User: The target is a zinc finger DksA/TraR C4-type domain-containing protein from the Terrabacteria group: MEATKISELRRALEQRQTEIQAEVDRMGDEIRSIGQDQGDEKGSLGNHFAEDGTNVTEAERLSTIGDDLREVLAQIEGAIGRLDDGTYGACQRCGKPINPERLEAFPYVAYDIDCQTILERENALRAGR
The starting binder is a nanobody: QVQLQESGGGLVQAGGSLRLSCAASGNVLLINAVGWYRQAPGKERELVASIPFLGGTNYADSVKGRFTISRDNAKNTVYLQMNSLKPEDTAVYYCAALSPLNIYADVWSDSALLYWGQGTQVTVSS
Where do they meet?

Model: The nanobody's CDR1 loop lies against target helices around Arg16 and Leu69. CDR2 pairs with the backbone of target Glu104, while CDR3 covers the target loop bearing Phe106 and Tyr108 and nearby helices. Numbering is sequential along each chain, with no antibody scheme. All structures are computed, and each mutation's effect is inferred from the predicted interface rather than measured.

User: How does p.Leu30Ile/p.Ile31Leu/p.Ala105Gly compare with the start?

Model: It ranks far lower. In CDR1, residue 31 takes over packing on target Leu69 from residue 30, and binder Leu29 loses its backbone hydrogen bond to target Arg16. Side-chain branching may matter for seating this loop, though the glycine in CDR3 could also contribute.

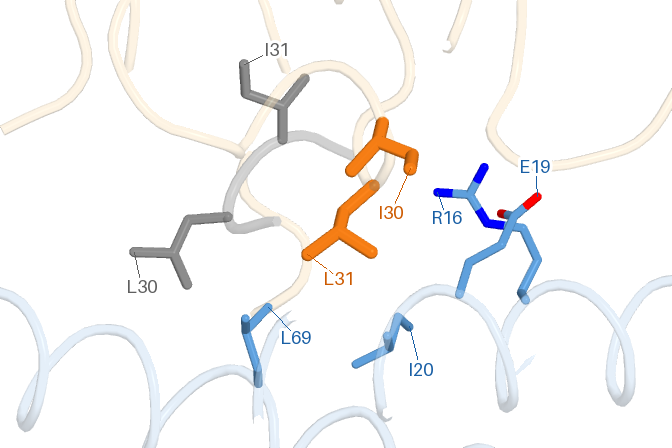
Mutations p.Leu30Ile/p.Ile31Leu near target Arg16 and Leu69, with the old binder overlaid on the new pose: old side chains gray, new orange, target blue. Here and below, any dashes link polar atoms that lie close in one sampled model; only those that persist from model to model count as bonds in the text.

User: What about p.Leu29Glu/p.Val107Trp?

Model: This mutant is expected to be a much weaker binder. Binder Leu29 normally rests on target Glu19, Ile20 and Glu23, and binder Val107 on target Ala105 and Phe106. Glutamate might be repelled and tryptophan crowded, but the mutant cannot be placed reliably.

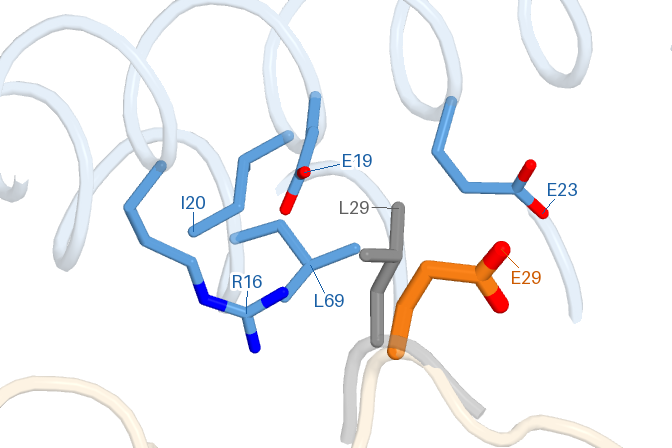
Mutation p.Leu29Glu beside target Glu19, Ile20 and Glu23.

User: And p.Leu29His/p.Phe53Leu/p.Ile103Leu?

Model: The ranking is about level, so the start remains the current lead. Some packing is lost, but the three positions keep their respective backbone hydrogen bonds to target Arg16, Glu104 and Arg102, which may explain the tolerance.

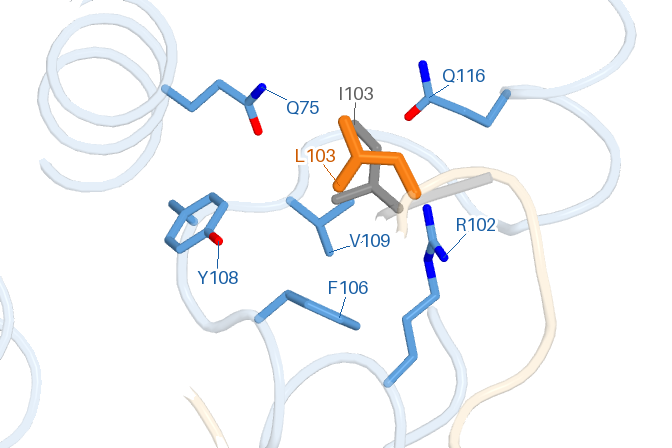
Mutation p.Ile103Leu with target Arg102, Phe106 and Gln116.

User: What does p.Asn32Ser/p.Asn58Lys do?

Model: It is expected to make little difference and is not kept. In CDR1, the shorter serine touches target Phe106 but loses asparagine's hydrogen bonds to target Ala105 and Tyr108. In CDR2, lysine gains a salt bridge to target Glu104. Loss and gain may cancel.

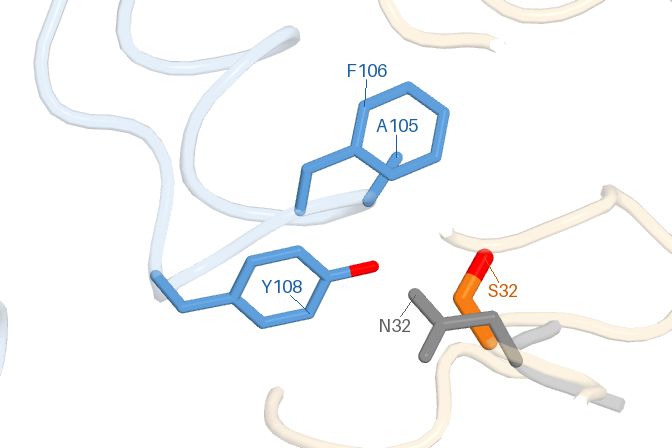
Mutation p.Asn32Ser near target Ala105, Phe106 and Tyr108.

User: How about p.Pro100Tyr/p.Tyr104Asn in CDR3?

Model: The modelled interaction gets stronger, making this the current lead. Tyrosine keeps proline's contact with target Val72 and reaches Glu71, though a backbone bond to target Tyr108 goes. Asparagine still touches target Glu120 but leaves Gln116. The ring at 100 may cover the helix better, but neither mutation is tested alone.

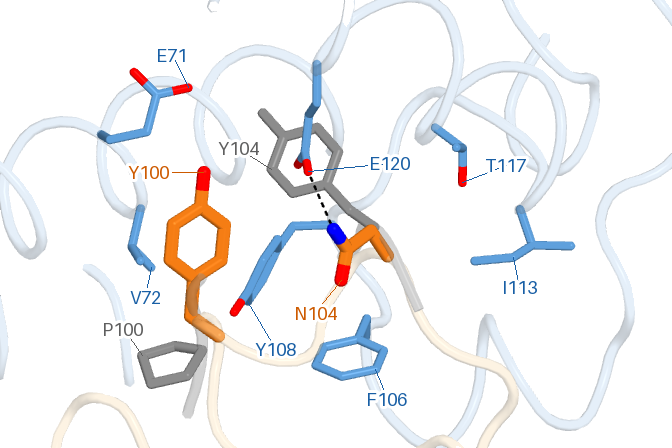
Mutations p.Pro100Tyr/p.Tyr104Asn with target Glu71, Val72 and Glu120.

User: From there, what about p.Leu30Phe/p.Ile103Thr?

Model: That ranks lower. Phenylalanine adds target Ile65 to leucine's contacts, while threonine trades target Gln116 for Phe106. Binder Tyr100 also swaps target Glu71 for Asp68. These exchanges do not clearly explain the drop.

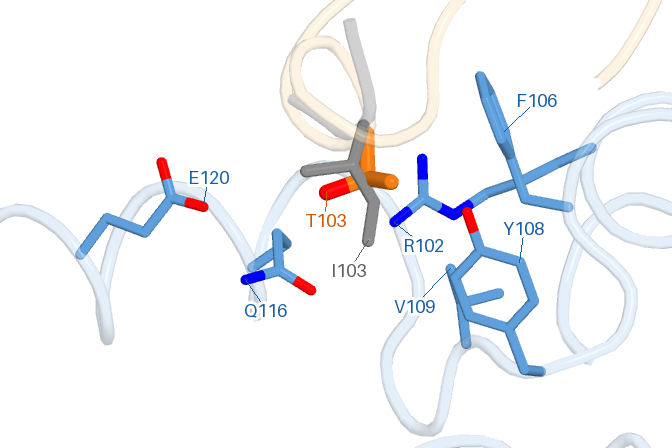
Mutation p.Ile103Thr near target Arg102, Phe106 and Val109.

User: And p.Ile103Thr/p.Asp106Pro?

Model: This pair is expected to hurt. Threonine again leaves target Gln116, and proline, like the aspartate before it, only grazes target Ile113. Over in CDR2, Phe53 loses its backbone bond to target Glu104, a possible cause.

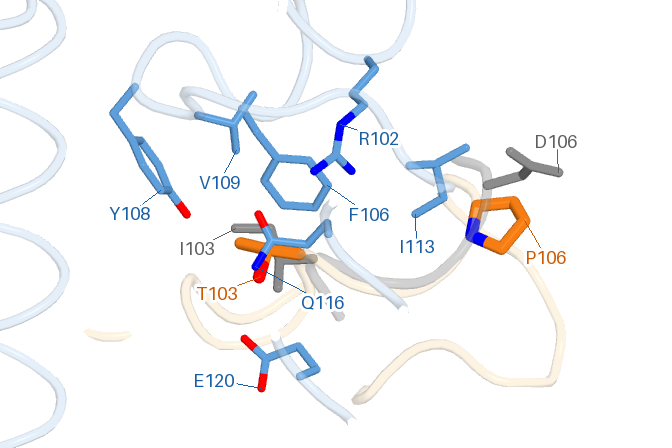
Mutations p.Ile103Thr/p.Asp106Pro with target Phe106, Ile113 and Gln116.

User: What happens with p.Asn32Phe/p.Tyr100Phe/p.Ile103Phe?

Model: The modelled interaction gets far weaker, and the pose shifts. Binder residue 32 loses its hydrogen bonds, residue 100 leaves target Glu71 and Val72 for Phe106 and Tyr108, and residue 103 lets go of target Arg102. The rings at 32 and 103 may be too bulky, and phenylalanine cannot replace asparagine's polar bonds.

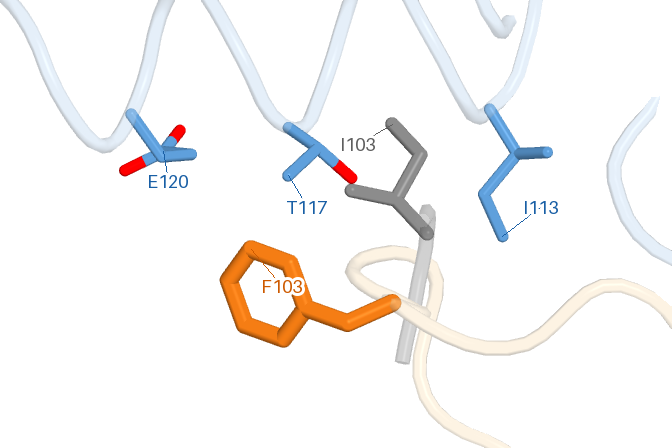
Mutation p.Ile103Phe near target Ile113, Thr117 and Glu120, with the old binder overlaid on the new pose.

User: How does p.Pro52Ala/p.Asp106Pro fare?

Model: It ranks higher and becomes the current lead. Alanine keeps CDR2's contact with target Glu104, and the CDR3 proline now settles against target Ile113, a suitably nonpolar partner. Alanine may also relax CDR2. Since the same proline appeared in a lower-ranking mutant, its value may depend on context.

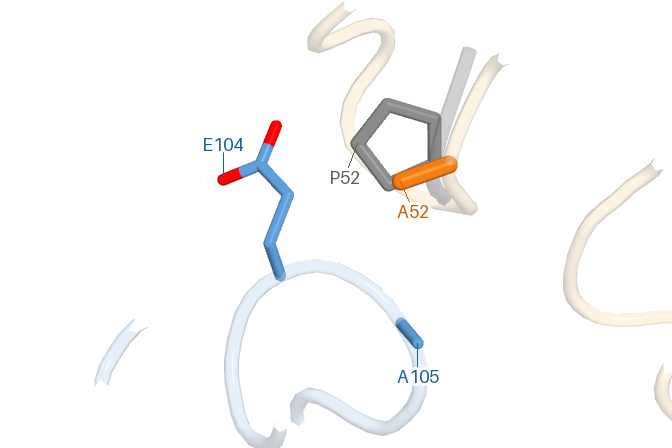
Mutation p.Pro52Ala beside target Glu104 and Ala105.

User: What about p.Leu54His/p.Ser99His/p.Asn104Leu?

Model: A weaker binder is expected. His54 still touches target Leu9 and Pro107, but binder residues 53 and 54 both lose their backbone bonds to target Glu104. That plausibly outweighs the new leucine's contact with target Gln116. Binder residue 99 stays peripheral.

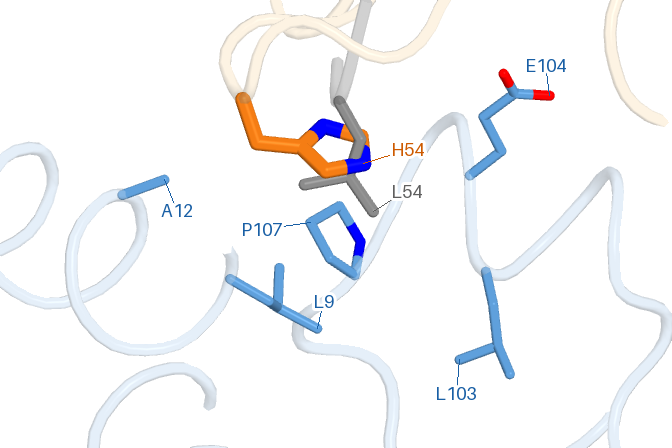
Mutation p.Leu54His with target Leu9, Glu104 and Pro107.

User: And p.Leu30Phe/p.Phe53Leu/p.Ile103Thr?

Model: Together they are expected to help, and this becomes the current lead. Phe30 lies on nonpolar target Ile65 and Leu69, leaving Asp68. Leu53 preserves phenylalanine's contacts, and Thr103 keeps target Arg102 and Phe106 while releasing Val109 and Gln116. Binder Asn32 gains a hydrogen bond to target Arg16. The mutations at 30 and 103 ranked lower earlier, so Leu53 or the inherited Ala52 and Pro106 may alter their fit.

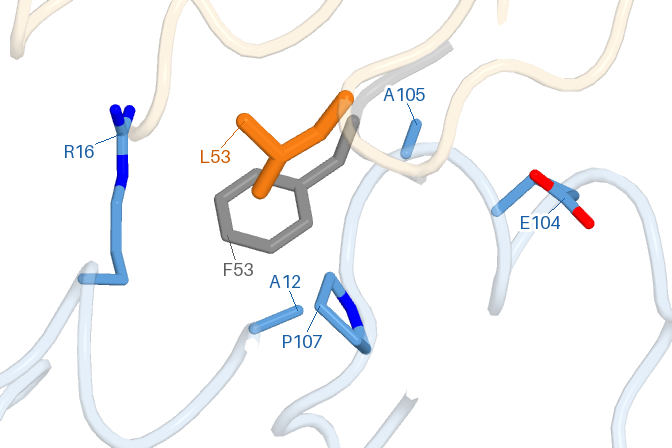
Mutation p.Phe53Leu near target Arg16, Glu104 and Pro107.

User: What does p.Leu98Asp/p.Leu101Ser/p.Asn104Gly do?

Model: It ranks much lower. These CDR3 positions give up packing on target Phe106, Asp68 and Glu120, respectively. New backbone bonds to target Tyr108 and Arg102 apparently cannot compensate, and charged aspartate is probably a poor neighbor for the target's aromatic ring.

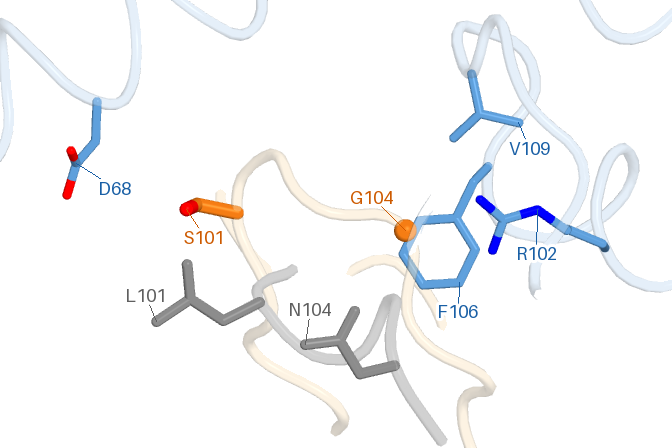
Mutations p.Leu101Ser/p.Asn104Gly near target Asp68 and Arg102, with the old binder overlaid on the new pose.

User: How about p.Leu29Phe/p.Leu53His/p.Thr103Ser?

Model: The modelled interaction weakens sharply. Phenylalanine adds contacts with target Ile20 and Leu69, and serine keeps threonine's partners. Histidine, however, makes no lasting contact where leucine held target Arg16, Glu104, Ala105 and Pro107, so CDR2 is the likeliest source of the loss.

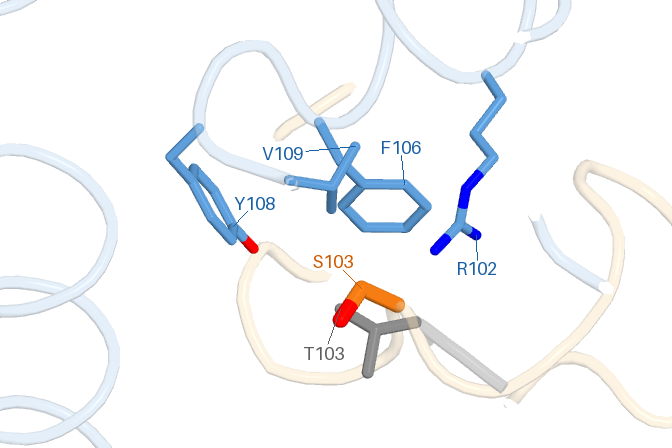
Mutation p.Thr103Ser beside target Arg102 and Phe106.

User: And p.Leu53Tyr/p.Tyr100His?

Model: This mutant ranks lower. Tyr53 retains leucine's contacts, while His100 hydrogen-bonds to target Asp68 but leaves Leu69. Binder Ile31 and Asn32 also lose their bonds to target Arg16. Either loss could matter.

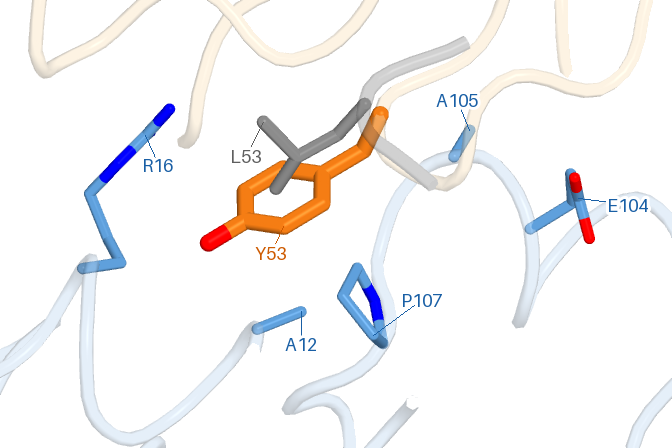
Mutation p.Leu53Tyr with target Arg16, Glu104 and Pro107.

User: What about p.Phe30Trp/p.Leu101Lys/p.Val107Lys?

Model: It is expected to hurt greatly. Lys101 forms a salt bridge with target Asp68, but Trp30 loses target Leu69, and Lys107 abandons valine's contacts with target Glu101 and Phe106. The charge pair seems a poor trade for that packing.

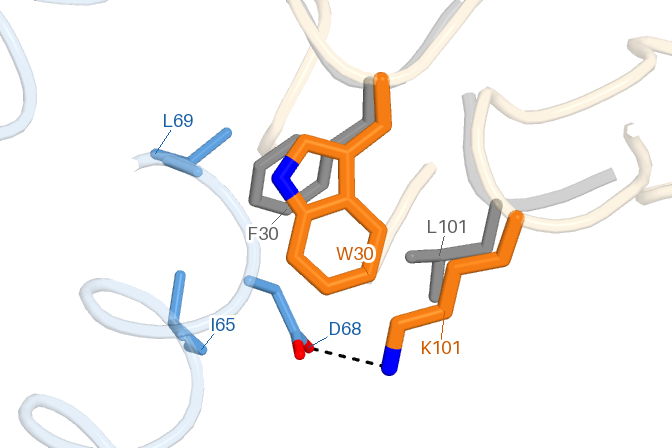
Mutations p.Phe30Trp/p.Leu101Lys near target Ile65, Asp68 and Leu69.

User: Which design ranks highest overall?

Model: The one carrying p.Leu30Phe/p.Pro52Ala/p.Phe53Leu/p.Pro100Tyr/p.Ile103Thr/p.Tyr104Asn/p.Asp106Pro. It ranks far above the start, with a confidently predicted interface.
Its sequence is: QVQLQESGGGLVQAGGSLRLSCAASGNVLFINAVGWYRQAPGKERELVASIALLGGTNYADSVKGRFTISRDNAKNTVYLQMNSLKPEDTAVYYCAALSYLNTNAPVWSDSALLYWGQGTQVTVSS

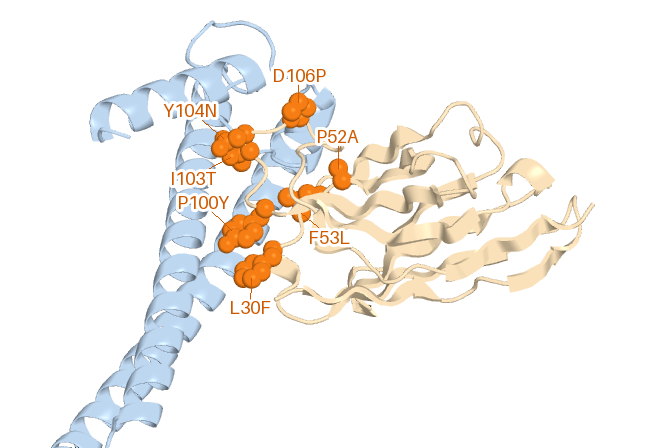
The final complex, with the target pale blue, the binder pale orange and mutated side chains as orange spheres.

User: What does this target want from a binder?

Model: The predictions favor backbone hydrogen bonds from binder residues 29 and 31 to target Arg16, from 53 and 54 to target Glu104, and from 103 to target Arg102, supported by polar Asn32 in CDR1.

Around these, they favor largely nonpolar packing: Phe30 on target Ile65 and Leu69, leucines 53 and 54 on target Pro107, Leu98 and Val107 on target Phe106, Tyr100 on target Val72, and Pro106 on target Ile113. Compact Ala52, Thr103 and Asn104 suit this binder, although every gain comes from combined mutations.

They disfavor combinations placing charge at binder positions 29, 98 or 107, histidine at 53 or 54, or phenylalanine at 32 and 103.